Minibinder variants against a Riflebacteria 4Fe-4S ferredoxin-type domain

The target was a 4Fe-4S ferredoxin-type domain-containing protein from unclassified Candidatus Riflebacteria, and the sequence may represent just one of its domains.

Target sequence: MHSRRYVNYRLGGGEWVPRFISSLDQKRCNQCCTCVQLCPASVFKRTVKGTVEPINRQDCIGCTVCERHCPAHAITCSAPAGEELPK

Starting design, a helical minibinder of 94 residues: SREERERFARSAAAIARRSRREQREIFRDLADQAAGEDAEEFEEHDSLLDLGRLAIRFYDEAIEENRRRGASERNIRLNARMRNFLAALVAELQ

The two are predicted to dock like this:
């Protein structure tokens, strides 16, 4: 049984786990599309309804740029809980 | 892959239009992930490009360490994708 599949090692041997797109809070989001523009993996898309959604979260590489640069602080990245890992 | 390189380049161009402060924050956060939190090597980061090149170096060395430790191919591939994104950022900001 595996419990944590995504552990990397740093140069000093310490463990680290990348943080991946976890959620986008629609109540906080102001639809500025910054995350759409900046995401290197095209995780986010503006839908035909006009909302911004992380449609392709499976493609996330864990850079956290979206979380850090969302002006409305609507995006959270977190360590994966197994089945949420990009395939 | 070619598609991923094109997506990384597009993102890098968008980041290049952000403020210098935002660009530094991106490089610093990525470097911290590879080098470990609160490492004293942050005193060596005088310029944006030096920080970016240092982060690339750390990812290259972390990839080797993870191979020696038997990390999964998936983990190693993710580190490589992160390293390639950093390379696209550095190339755009040069």
């Amino acid at each position: 049984m595996h419990s944590r599949r995504y552990v990397n090692y740093r140069l000093g041997g310490g463990e680290w786990v990348p943080r991946f797109i976890s959620s986008l809070d629609q109540k906080r989001c102001n639809q500025c599309c910054t995350c759409v523009q900046l995401c290197p993996a095209s995780v986010f898309k503006r839908t035909v309804k006009g909302t911004v959604e992380p449609i392709n979260r499976q493609d996330c590489i864990g850079c956290t740029v979206c979380e850090r640069h969302c002006p409305a602080h609507a995006i959270t990245c977190s360590a994966p809980a197994g089945e949420e890992l990009p395939k | 892959s070619r598609e991923e390189r094109e997506r990384f380049a597009r993102s890098a161009a968008a980041i290049a239009r952000r403020s210098r402060r935002e660009q530094r924050e991106i490089f610093r956060d990525l470097a911290d992930q590879a080098a470990g939190e609160d490492a004293e090597e942050f005193e060596e980061h005088d310029s944006l490009l030096d920080l970016g090149r240092l982060a690339i170096r750390f990812y290259d060395e972390a990839i080797e360490e993870n191979r020696r430790r038997g990390a999964s191919e998936r983990n190693i591939r993710l580190n490589a994708r992160m390293r390639n994104f950093l390379a696209a950022l550095v190339a755009e900001l040069q």

The site took in the target's strand residues Asn8 to Arg10, Trp16 and Phe20, loops bearing Leu11, Pro40, Ile61 and Cys63, and helical surfaces at Leu38, Val65, Arg68 and His69. All structures here were modelled, so every effect on binding is a prediction. Each variant was built on and compared with the template, the best design up to that point. Edits always refer to the binder.

1. With p.Ser11Ala, computed binding stayed about level. In binder helix 1, serine had hydrogen-bonded to the backbone of target Leu38 and rested against target Pro40. Alanine kept only the proline contact, suggesting that the hydroxyl was dispensable. The starting design remained the template.

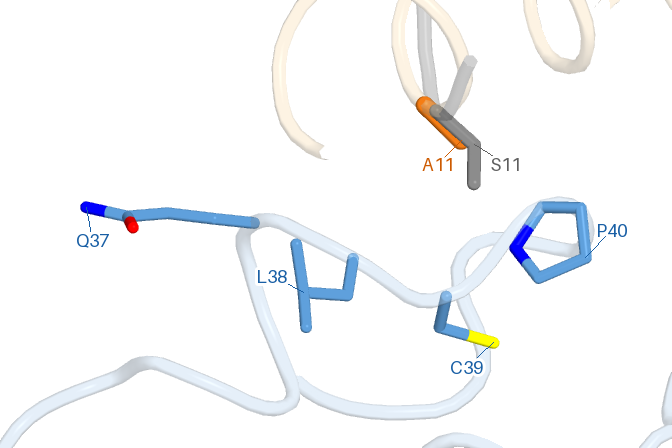
The p.Ser11Ala edit beside target Leu38 and Pro40, with the old side chain gray, the new one orange and target residues blue. Here and below, any dashes link polar atoms that lie close in one sampled model; the discussion ignores those that don't recur across predictions.

2. The p.Ile26Glu variant ranked about the same as the template and was not kept. This helix 2 isoleucine had lain against target Val65 and His69. Glutamate gave up the valine but formed a salt bridge with target Arg68 and a hydrogen bond to His69. The polar gains may have offset the nonpolar loss.

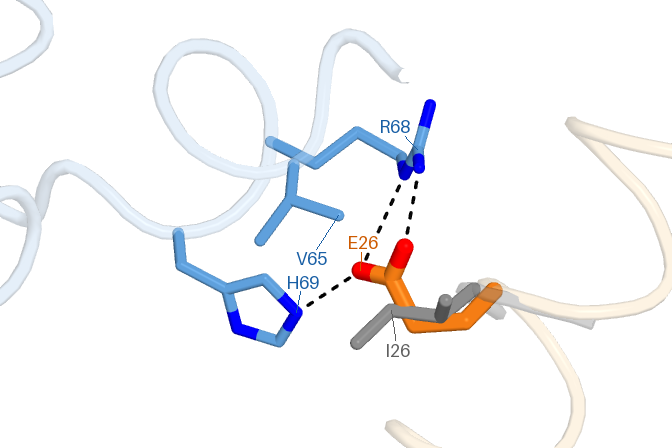
The p.Ile26Glu edit with target Val65, Arg68 and His69.

3. Combining p.Ser11Asp/p.Ala35Thr/p.Asn66Tyr/p.Arg74Ser gave a far poorer predicted binder, which could not be placed reliably on the target. The edits put a charge near target Leu38 and Pro40 and removed the helix 4 asparagine that had hydrogen-bonded to the backbone of target Tyr9. Binder Ala35 and Arg74 had only grazed the target. No single edit could be blamed.

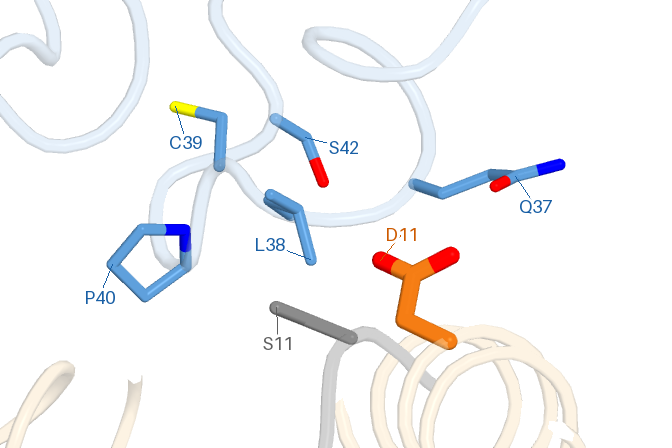
The p.Ser11Asp edit with target Gln37, Leu38, Pro40 and Ser42.

4. Predicted affinity was essentially unchanged by p.Gln33Asn. Both glutamine and the shorter asparagine leaned on target Trp16 from helix 2, so the length of the amide seemed to matter little. The template stood.

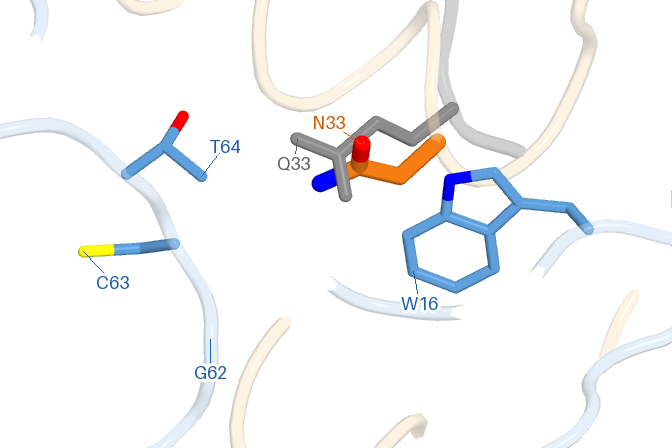
The p.Gln33Asn edit with target Trp16, Cys63 and Thr64.

5. After p.Ala34Glu, the modelled interaction was about as strong as before. Alanine in helix 2 had skimmed target Arg10 and Leu11, and glutamate only skimmed target Asn8, Arg10 and Trp16. No salt bridge formed despite the nearby arginine, and the edit was dropped.

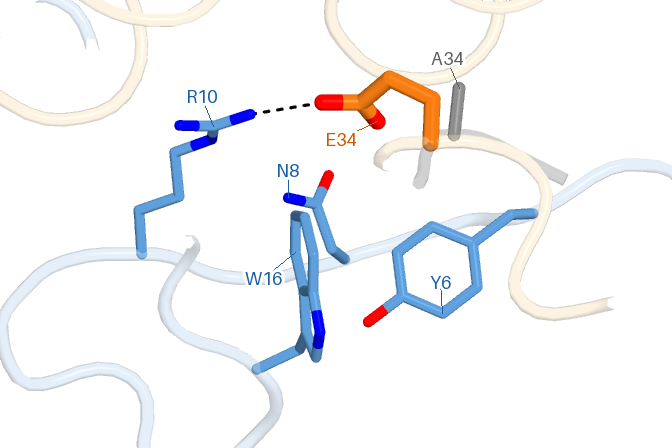
The p.Ala34Glu edit with target Asn8, Arg10 and Trp16.

6. With p.Phe85Lys, computed binding went down sharply, and no dependable pose emerged. The helix 5 phenylalanine had covered target Pro40, Ile61 and Cys63. A flexible, charged lysine was probably a poor substitute for an aromatic ring on this nonpolar patch.

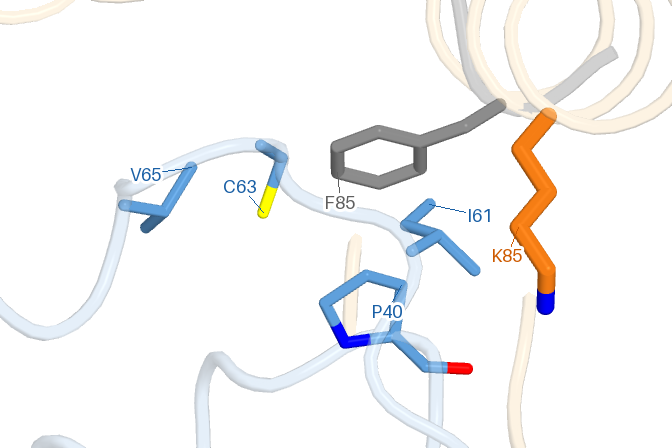
The p.Phe85Lys variant laid onto the template's pose, with target Pro40, Ile61 and Cys63.

7. The p.Asp32Phe edit made no real difference to predicted affinity and was set aside. Like the helix 2 aspartate it replaced, phenylalanine hardly reached target Arg10. The added nonpolar surface apparently had nothing to rest against.

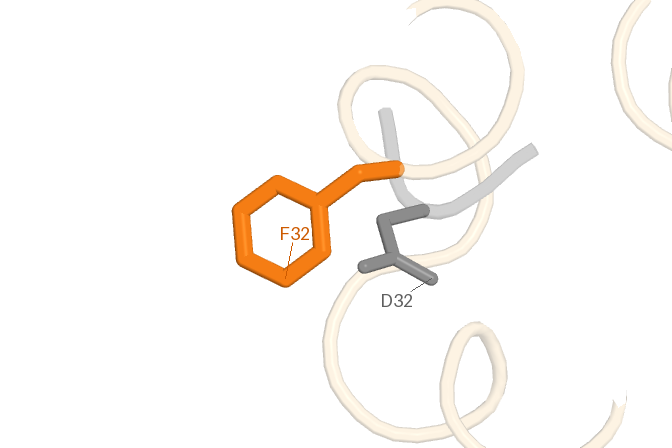
The p.Asp32Phe edit, with no target residue near enough to draw.

8. The modelled interaction got weaker with p.Glu22Asn/p.Arg69Leu/p.Arg74Gln/p.Phe85Leu. The pose shifted, and binder residue 22 moved from target His69 to Leu38. Binder Leu69 still met target Tyr9, and binder Gln74 settled against target Tyr6. Binder Leu85 kept target Pro40 and Ile61 but traded Cys63 for Ala41, while binder Phe8 lost Pro40 and Ile61. A new salt bridge from binder Arg7 to target Asp59 seemingly did not make up for the disturbed nonpolar patch.

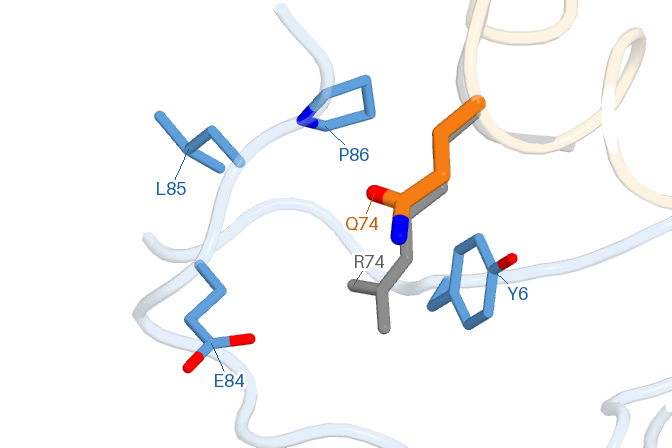
The p.Arg74Gln edit with target Tyr6, Glu84 and Pro86, the old binder laid onto the new pose.

9. For p.Leu78Met, computed binding held steady and the template was retained. Leucine in helix 5 had nestled among target Tyr6, Pro18, Phe20 and Ile61, and methionine kept all but the proline. A nonpolar side chain of similar size appeared to serve equally well.

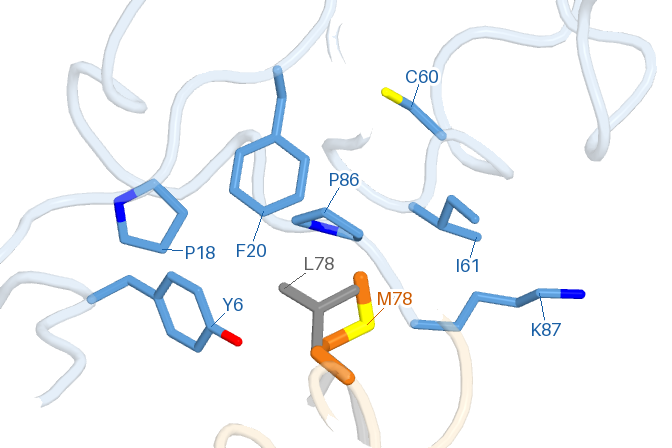
The p.Leu78Met edit with target Tyr6, Pro18, Phe20 and Ile61.

10. The p.Asp32Glu variant was neither a better nor a poorer predicted binder. Lengthening the acid still left it only brushing target Arg10, without a salt bridge. The template did not change.

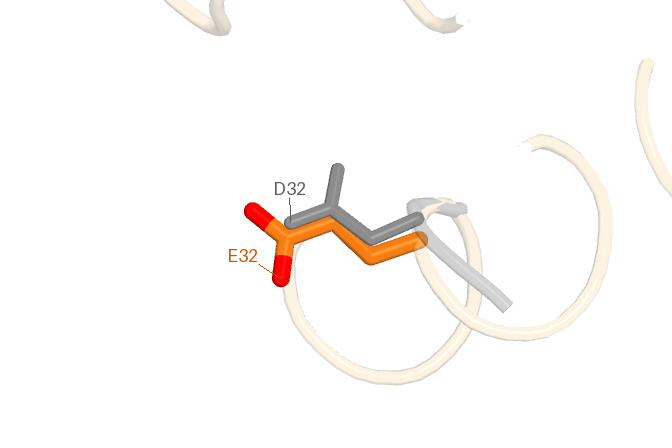
The p.Asp32Glu edit, with no target residue within drawing range.

11. With p.Gln33Met, predicted affinity increased. Glutamine had met only target Trp16, whereas methionine also reached target Cys63 and Thr64. Its backbone hydrogen-bonded to target Arg10 and Trp16, and the backbone of binder Asp32 also bonded to that arginine. A long nonpolar chain probably filled this space better than either amide and helped seat the end of helix 2. This variant became the template.

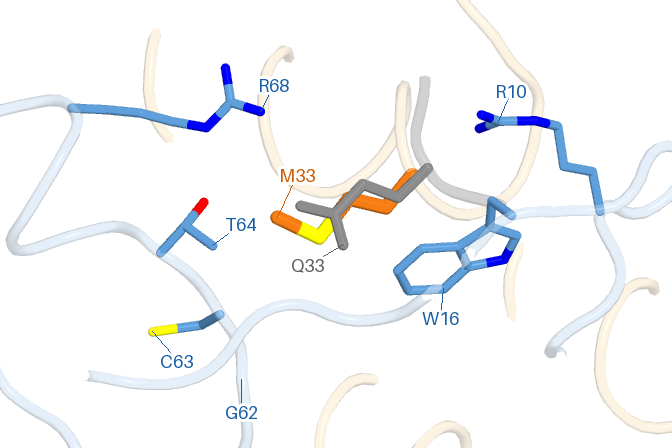
The p.Gln33Met edit with target Arg10, Trp16, Cys63 and Thr64.

12. The p.Leu30Asp variant ranked far worse, and its position on the target was left uncertain. Leucine in helix 2 had rested on target Cys63. A short carboxylate would be costly to bury there, which may explain the large loss, although a disturbance of the binder's own fold was also possible.

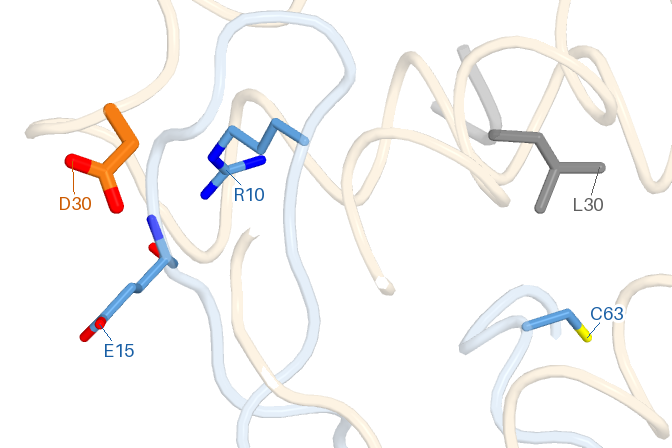
The p.Leu30Asp variant laid onto the template's pose, with target Arg10, Glu15 and Cys63.

13. Predicted affinity decreased steeply with p.Phe8Trp/p.Ala34Arg/p.Phe58Leu/p.Met82Ile. Binder Trp8 kept target Pro40 but lost Ile61, and binder Leu58 scarcely reached target Leu11, which the phenylalanine had covered. Binder Ile82 held target Ile61 but let go of Gly62 and Cys63. Binder Arg34 added contact with target Trp16 and a hydrogen bond to the backbone of target Tyr9. The nonpolar losses probably outweighed those gains, though their separate costs were unknown.

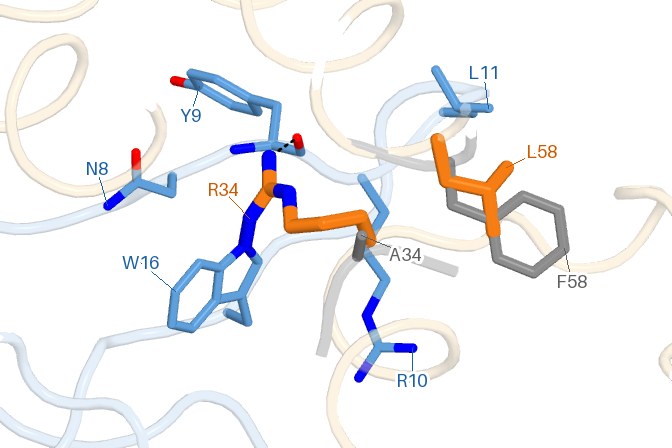
The p.Ala34Arg and p.Phe58Leu edits with target Tyr9, Arg10, Leu11 and Trp16.

14. The p.Ser11Ala/p.Ala34Ser/p.Glu61Ile/p.Glu65Leu variant was a poorer predicted binder. Binder Ala11 again lacked the bond to target Leu38, and binder Ser34 preserved a backbone hydrogen bond with target Leu11. In helix 4, the new Ile61 and Leu65 both met that leucine, but the contacts of binder residues 65 and 69 with target Gly13 disappeared, as did that of binder Ala71 with target Tyr9. More nonpolar surface around target Leu11 may have come at the expense of the neighbouring fit.

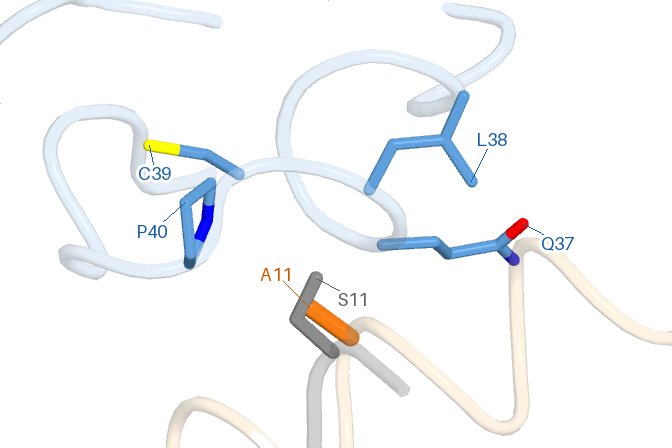
The p.Ser11Ala edit with target Gln37, Leu38, Cys39 and Pro40.

15. Introducing p.Ala39Met left the ranking much as it was. Neither side chain made lasting contact with the target from helix 3. The backbone bond from binder Asp32 to target Arg10 vanished at no evident cost, and the edit was not carried forward.

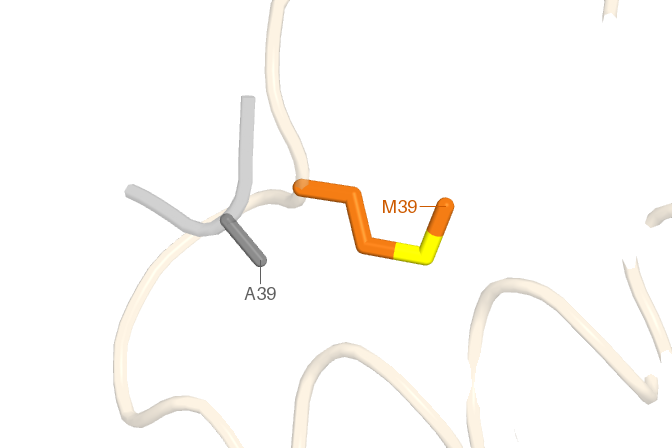
The p.Ala39Met edit, with no target residue close enough to show.

16. The modelled interaction got stronger with p.Ser11Ala/p.Asp32Glu/p.Leu89Ile/p.Glu92Gln. Binder Ala11 lost serine's hydrogen bond but lay against both target Leu38 and Pro40, while neighbouring binder Arg10 gained hydrogen bonds to the backbone of target Gln37 and Cys39. Binder residue 32 kept its backbone bond to target Arg10, and residues 89 and 92 in helix 5 stayed clear of the target. Helix 1 may have seated more closely, but no edit could take the credit, since the first two had been neutral singly on the starting design and the others were never tried alone. The whole set entered the template.

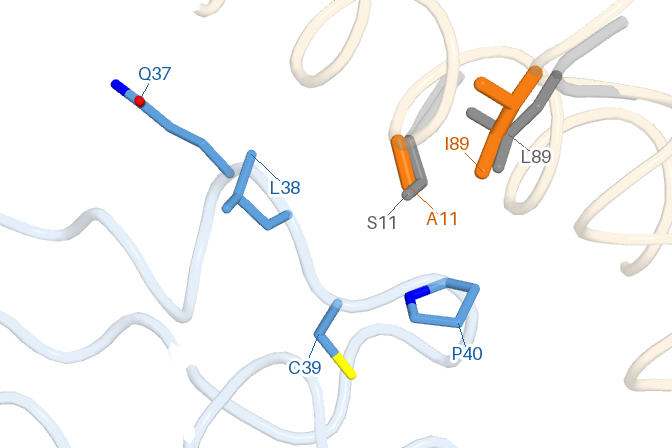
The p.Ser11Ala and p.Leu89Ile edits with target Gln37, Leu38, Cys39 and Pro40.

17. Computed binding hardly moved with p.Met82His, which was not adopted. Methionine in helix 5 had spanned target Ile61, Gly62 and Cys63. Histidine touched only Ile61 but also hydrogen-bonded to its backbone, perhaps compensating for the smaller footprint.

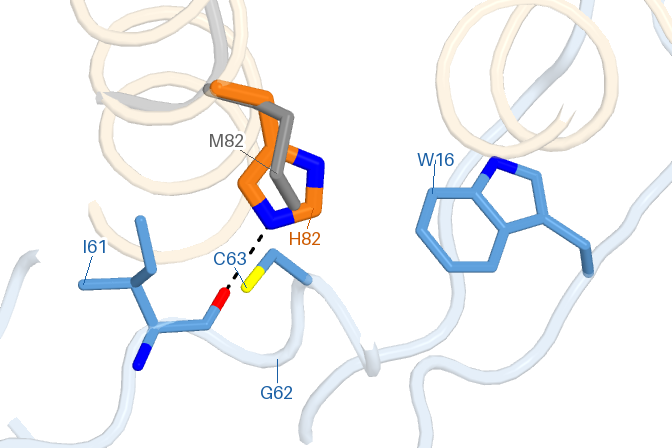
The p.Met82His edit with target Ile61, Gly62 and Cys63.

18. With p.Glu61Ile/p.Asn66Trp/p.Ala71Tyr/p.Leu78Val, the modelled interaction became much weaker. Binder residues 61 and 71 still met target Leu11 and Tyr9, respectively. Binder Trp66 lay against target Asn8 and Tyr9 without asparagine's hydrogen bonds to them. The shorter binder Val78 reached target Tyr6 but withdrew from Pro18, Phe20 and Ile61, and binder Arg10 lost its bonds to target Gln37 and Cys39. Any of these losses could have contributed.

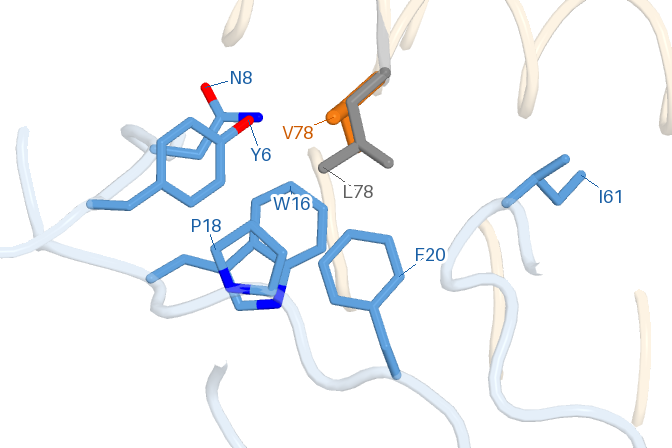
The p.Leu78Val edit with target Tyr6, Pro18, Phe20 and Ile61.

19. The p.Arg81Lys variant ranked on a par with the template and did not replace it. Arginine in helix 5 had lain against target Ile61 and Lys87, and lysine kept only the isoleucine. The nonpolar stem shared by both side chains may have been enough.

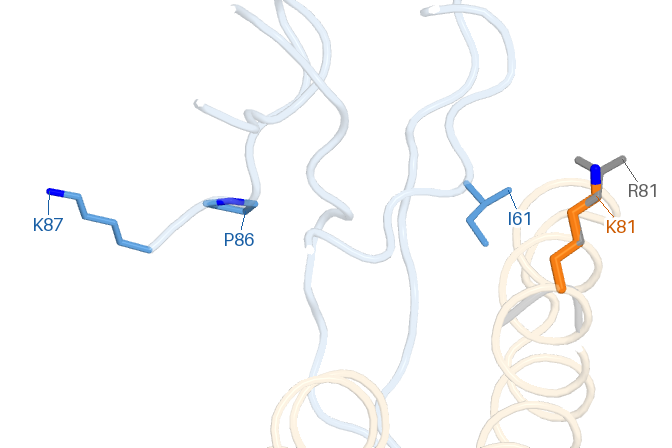
The p.Arg81Lys edit with target Ile61, Pro86 and Lys87.

The best design overall was variant 16, carrying p.Ser11Ala/p.Asp32Glu/p.Gln33Met/p.Leu89Ile/p.Glu92Gln. It was a better predicted binder than the starting design, and its interface was modelled with confidence.

Final sequence: SREERERFARAAAAIARRSRREQREIFRDLAEMAAGEDAEEFEEHDSLLDLGRLAIRFYDEAIEENRRRGASERNIRLNARMRNFLAAIVAQLQ

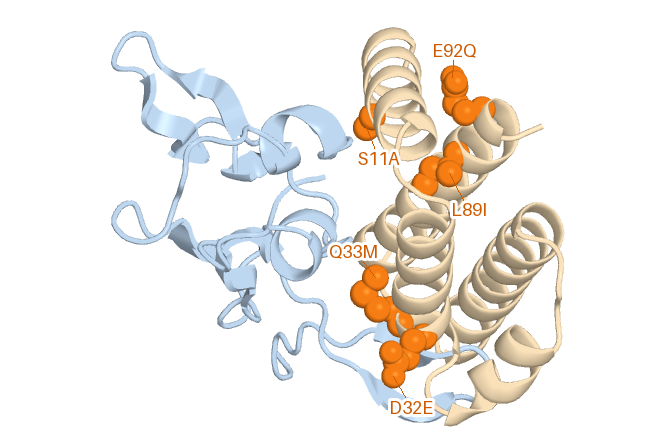
The final complex, with the target pale blue, the binder pale orange and side chains that differ from the start as orange spheres.

The predictions favored nonpolar cover over target Pro40, Ile61, Cys63 and Trp16. The clearest evidence was for binder Phe85 and Leu30, where single charged replacements were very costly, and for Met33, the only single edit that raised predicted affinity. Binder Phe8 and Met82 completed that cover, although histidine was tolerated at 82. Binder position 78 accepted leucine or methionine against target Phe20 and Ile61.

Around this patch, the favored design used binder Ala11 against target Leu38 and Pro40, binder Arg10 for backbone hydrogen bonds nearby, binder Phe58 against target Leu11, and binder Asn66 for hydrogen bonds to the target's Asn8 and Tyr9 strand. Binder positions 26, 32, 39 and 81 tolerated the single replacements tried. Above all, the predictions argued against lysine at binder position 85 and aspartate at 30. Smaller side chains at 58, 78 or 85 and aromatic ones at 66 also warranted caution, though these appeared only in combinations that ranked worse.